Recognition of a JAB domain-containing protein by a minibinder

This site, on a JAB domain-containing protein from the TACK group of archaea, poses a mixed chemical problem. An exposed strand offers backbone hydrogen bonds, a hydrophobic patch beside it needs covering, and charged residues lie around the rim. A binder has to pay for the water it displaces from the polar groups while fitting the nonpolar ones. All structures and effects described here come from computation, not experiment.

Target sequence: MKLMEIAFPRDLFEGLLQLAKDNHPHEIFLLLRGRMEKMTAYVEEFIFPIGTTFGLGFSGFSPYSLPLDPSIIGSVHSHPSGLPRPSIQDLHSFFGVIMVIVAYPYDLTSTAAYHKSGRMLKIRVI

The starting binder, of 63 residues: MEGAFRHLVKYNDGFEPAPVRELYRVFKAYVKENGIRPKDPRKAFRKVMKMLFAYYPKKRAAQ

Initially, binder A18 and V20 pair with the backbone of target F48 and F46, and the binder's third helix lies across the patch around target F48. Each design is built from the best so far, called the reference, and compared with it. Mutated positions always belong to the binder.

1. The mutation is F to K at position 15, a loop residue that makes a backbone hydrogen bond with target T53. The result is a gain in predicted affinity, and this design becomes the reference. K15 only grazes target I50 and T52, while binder N12 now rests on target I50 and binder Y56 leaves target G51. A flexible, charged chain may suit this loop better than a ring.

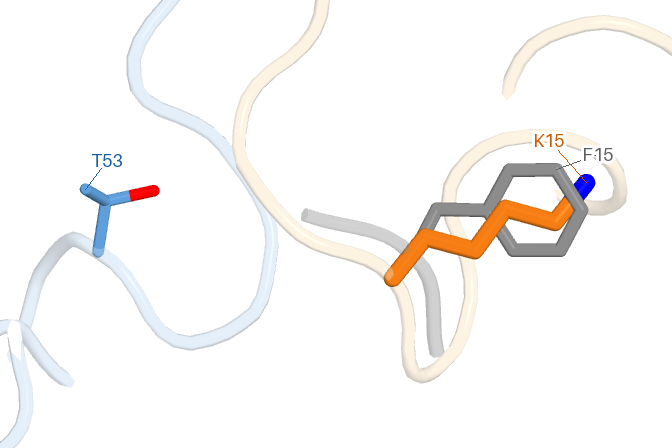
F to K at position 15 near target T53, with the old side chain gray, the new one orange and target residues blue. Here and below, any dashes link polar atoms that lie close in one sampled model; only those that persist from model to model count as bonds in the text.

2. This design combines K to L at position 50 and F to L at position 53, both in the third helix. K50 hydrogen-bonds to the backbone of target D22 and touches N23; F53 contacts target N23, I28, L30 and F48. It seems to bind less strongly than the reference in the prediction. L50 lies against target L19, D22 and N23 but cannot donate the hydrogen bond, and L53 reaches only I28 and F48. Either loss could be responsible.

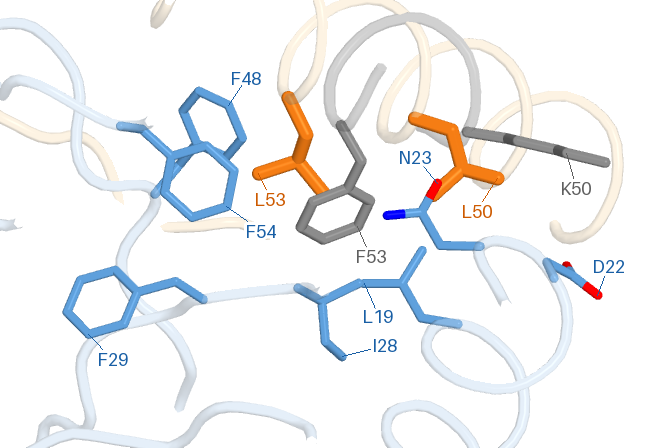
K to L at position 50 and F to L at position 53, with target L19, D22, N23, I28 and F48.

3. The mutations are K to E at position 15, which grazes target I50 and T52, and R to M at position 60, which forms salt bridges with target E27 and D90. Against the target, the design is predicted to perform worse. The pose shifts, E15 has no stable partner, and M60 settles on target F29 and F61. Both changes remove positive charge, but their effects cannot be separated.

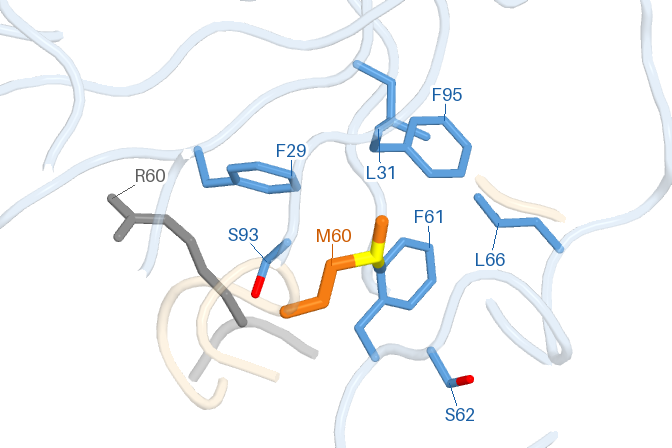
R to M at position 60, with target residues including F29 and F61.

4. Next is K to T at position 15 alone, again replacing the lysine that brushes target I50 and T52. Predicted affinity falls. T15 makes no lasting contact, which suggests that lysine's length or charge is useful.

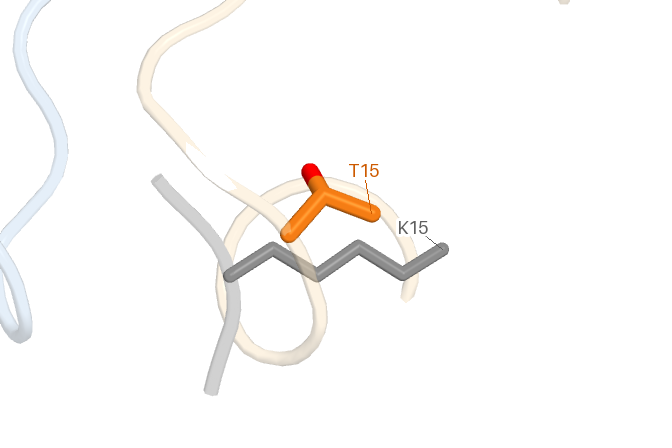
K to T at position 15, with no target residue close enough to draw.

5. Here K to R at position 15, beside target I50 and T52, accompanies V to I at position 20, which opens the second helix and meets target F46 through both backbone and side chain. The modelled binding appears stronger, and both mutations enter the reference. R15 remains cationic and skims target I50, while the larger I20 keeps the F46 contacts and adds target L30. This design alone cannot apportion the credit.

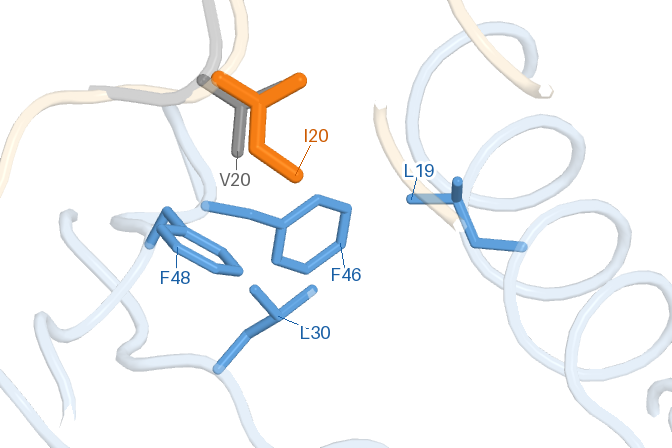
V to I at position 20, with target L19, L30, F46 and F48.

6. The mutation I to V at position 20 reverses the change at the residue touching target L30 and F46. Predicted performance is on par with the reference, which keeps I20. V20 holds F46 but gives up L30; the pose shifts, binder K50 leans on target D22, and binder R60 loses its salt bridge to target E27. The extra carbon seems dispensable, pointing to R15 as the likelier source of the previous gain.

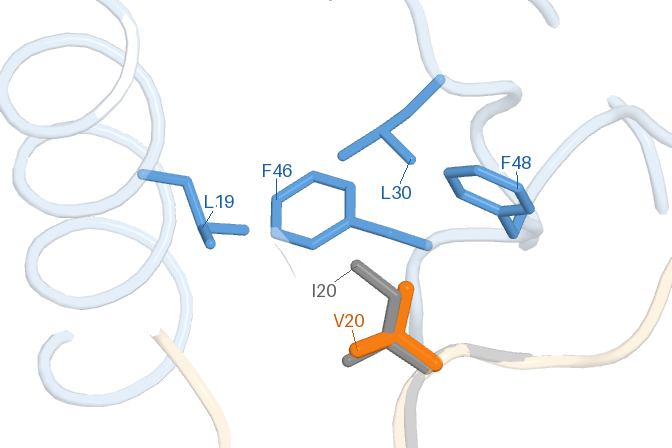
I to V at position 20, with target L19, L30, F46 and F48.

7. The mutation is N to L at position 12, a first-helix residue resting on target I50. Predicted affinity is about unchanged, and the reference stands. L12 contacts target F48 instead, apparently an even trade of one nonpolar partner for another.

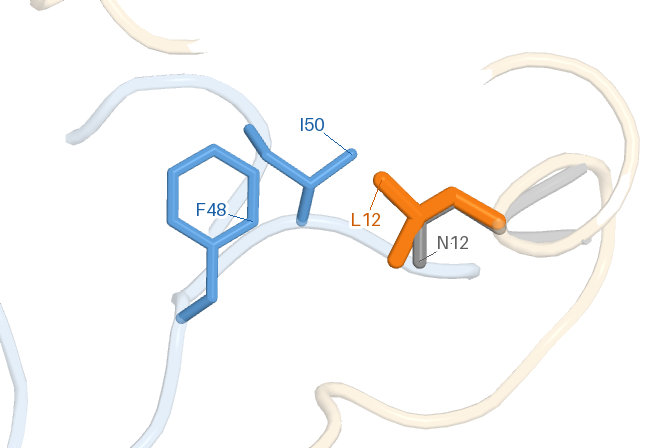
N to L at position 12, with target F48 and I50.

8. This design carries P to I at position 19, R to K at position 46, K to E at position 50 and A to F at position 61. P19 lies on target E45 and I47, R46 touches target Q18 and forms a salt bridge with D22, K50 bonds to the D22 backbone, and A61 grazes target S93. Binding is expected to be far weaker. No reliable pose emerges, so new contacts cannot be assigned. Placing a carboxylate near target D22 is one plausible cause among several.

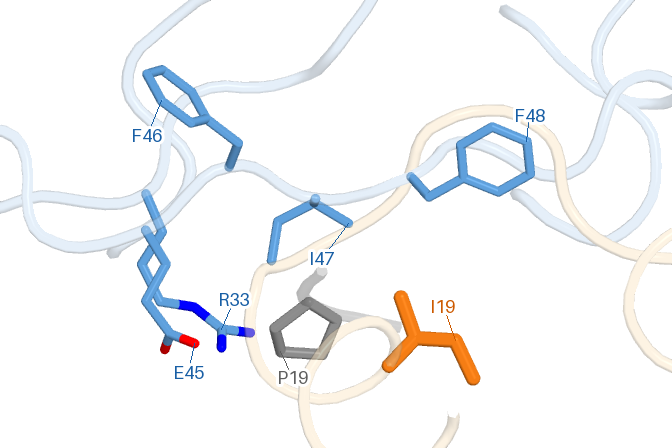
P to I at position 19, with the variant laid onto the earlier pose beside target R33, E45 and I47.

9. The mutations are K to H at position 50, the donor to the backbone of target D22, and L to I at position 52, which contacts target F48. The design performs far worse in the prediction, again without a trustworthy pose. Histidine is shorter than lysine and mostly neutral, and the beta-branched isoleucine suits a helix less well than leucine; either might matter.

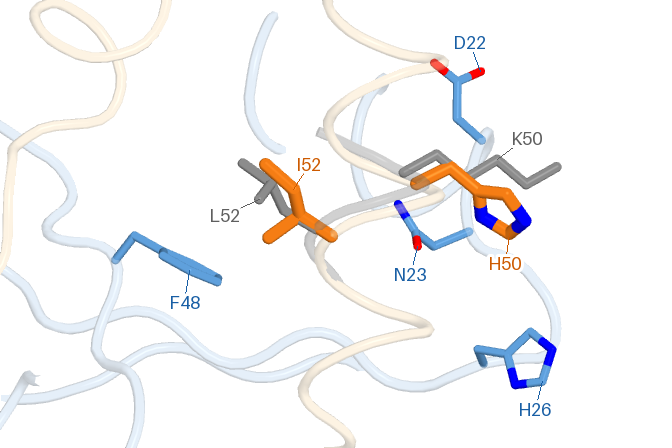
K to H at position 50 and L to I at position 52, with target D22, N23, H26 and F48.

10. The mutation Q to L at position 63 alters the last residue, which has no stable target contact. Predicted affinity stays level, and the mutation is not kept. L63 also finds no partner, although binder P57 now meets target F58. A hydrophobic group presumably earns little unless it is buried.

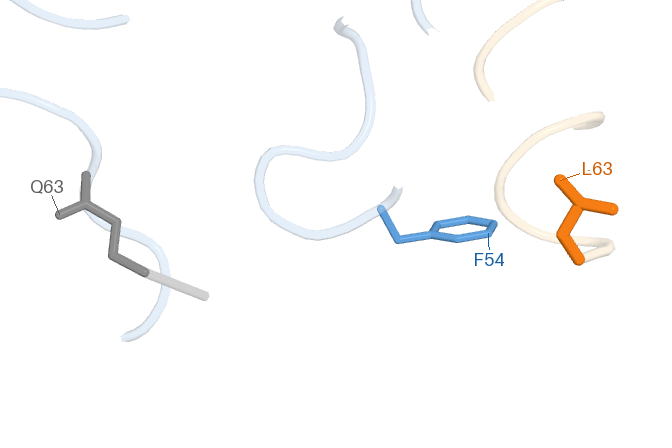
Q to L at position 63 near target F54, with the old binder laid onto the new pose.

11. Next is A to P at position 61, at the end of the third helix and just within reach of target S93. The design seems, by computation, to bind about as strongly as the reference, which is retained. P61 makes no steady contact. Proline disrupts helices, but probably has little to disturb so near the terminus.

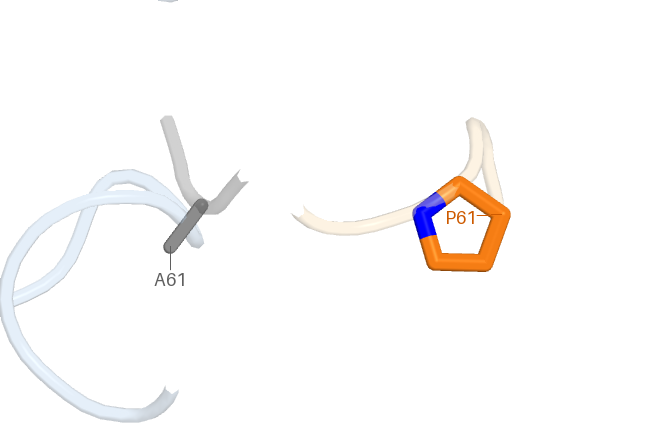
A to P at position 61, with the old binder laid onto the new pose and no target residue close enough to draw.

12. The mutation is N to H at position 12, the residue lying on target I50. Its predicted performance is worse than that of the reference. H12 still contacts I50, and binder K58 gains a salt bridge with target E27, so the contacts do not explain the decline.

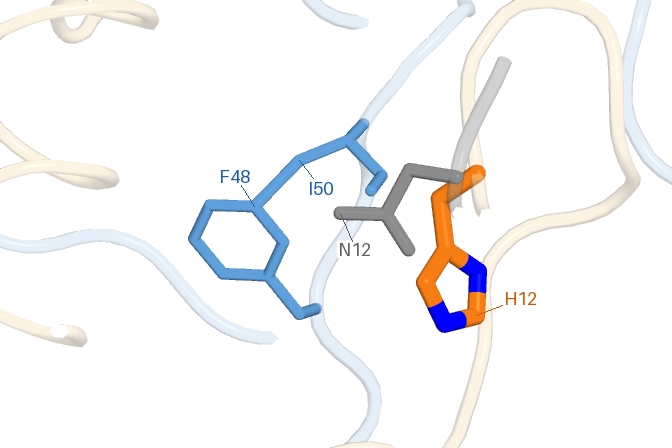
N to H at position 12, with target F48 and I50.

13. The mutation R to Y at position 15 replaces the arginine that skims target I50. Predicted affinity drops sharply. Y15 touches I50 just as lightly, and binder K58 again pairs with target E27. The contacts give no clear cause, but the results with F, T and Y together suggest a preference for a long, positive side chain.

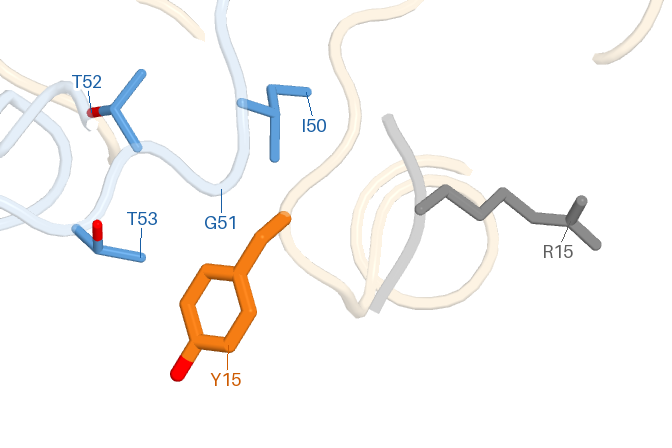
R to Y at position 15 beside target I50 to T53, with the old binder laid onto the new pose.

14. The mutation is P to A at position 17, in the binder's strand, where the ring rests on target P49. Binding appears stronger in the model, and this design becomes the reference. The pose shifts, A17 lightly touches target I47 through I50, and binder E16 forms backbone hydrogen bonds with target I50 and G51. Proline restricts the residue before it, so its removal probably frees E16 to extend the pairing.

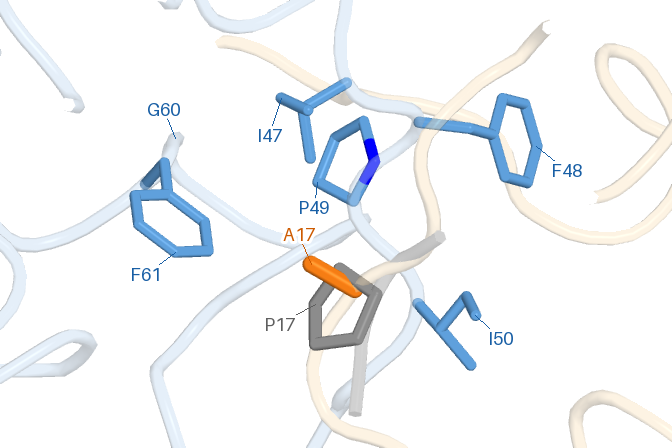
P to A at position 17, with target residues including I47, F48, P49 and I50.

15. This design combines N to A at position 12, R to K at position 15, I to V at position 20 and P to A at position 57. N12 lies on target I50, R15 grazes target I50 and G51, I20 contacts target L30 and F46, and P57 brushes target L56 and F58. It is predicted to outperform the reference, and replaces it. In a shifted pose, A12 and K15 both rest on target I50, V20 keeps F46, and A57 has no stable partner. Binder K50 leans on target D22, while binder R60 exchanges its bridge to target E27 for a hydrogen bond to the P49 backbone. Removing a helical proline may help, but no mutation is isolated.

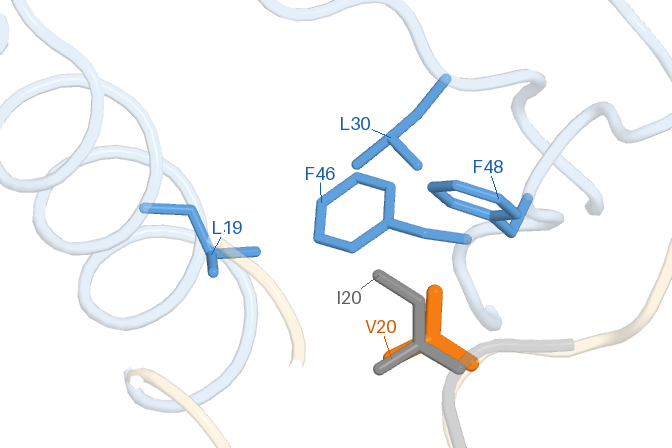
I to V at position 20, with target L19, L30, F46 and F48.

16. The mutations are R to Y at position 21, which packs against and forms a salt bridge with target E45, and R to F at position 60, which bonds to the backbone of target P49 and I50 and lies on F54. The outcome is a loss of predicted affinity. Y21 has no lasting contact, and F60 moves to target G55 and F58. The rings apparently fail to make up for the lost polar interactions, though either mutation could dominate.

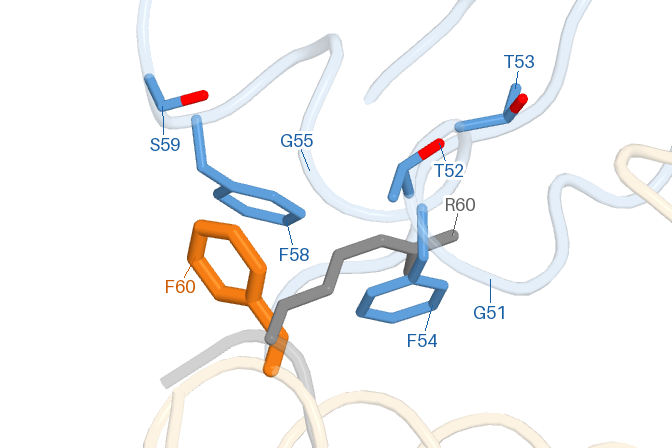
R to F at position 60, with target residues including F54, G55 and F58.

The best is design 15, which has a confidently modelled interface and is predicted to bind far better than the start. It retains N to A at position 12, F to K at position 15, and P to A at positions 17 and 57.

Final sequence: MEGAFRHLVKYADGKEAAPVRELYRVFKAYVKENGIRPKDPRKAFRKVMKMLFAYYAKKRAAQ

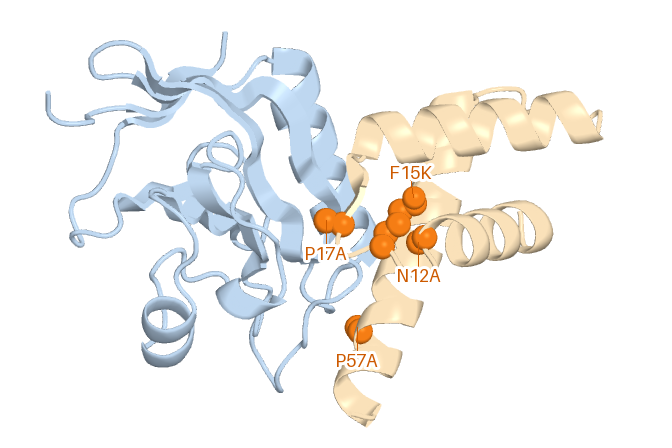
The final complex, with the target pale blue, the binder pale orange and side chains that differ from the start as orange spheres.

The predictions favor a binder whose backbone at positions 16, 18 and 20 pairs with the target stretch from F46 to G51, with alanine rather than proline at 17 and either valine or isoleucine at 20. Binder L23, M49, L52, F53 and Y56 supply the hydrophobic cover for target F48, with F53 also reaching I28 and L30. Position 15 favors lysine or arginine over threonine or an aromatic ring, and position 12 accepts asparagine, leucine or alanine but fares worse with histidine.

Around this core, the predictions favor keeping long, positive side chains: binder R21 at target E45, R46 and K50 at target D22, and R60 at the backbone of target P49 and I50. Every design that replaces any of these fares worse, although none tests one alone, so neutral or acidic substitutes are best avoided. The changes tried at positions 61 and 63 bring no predicted benefit.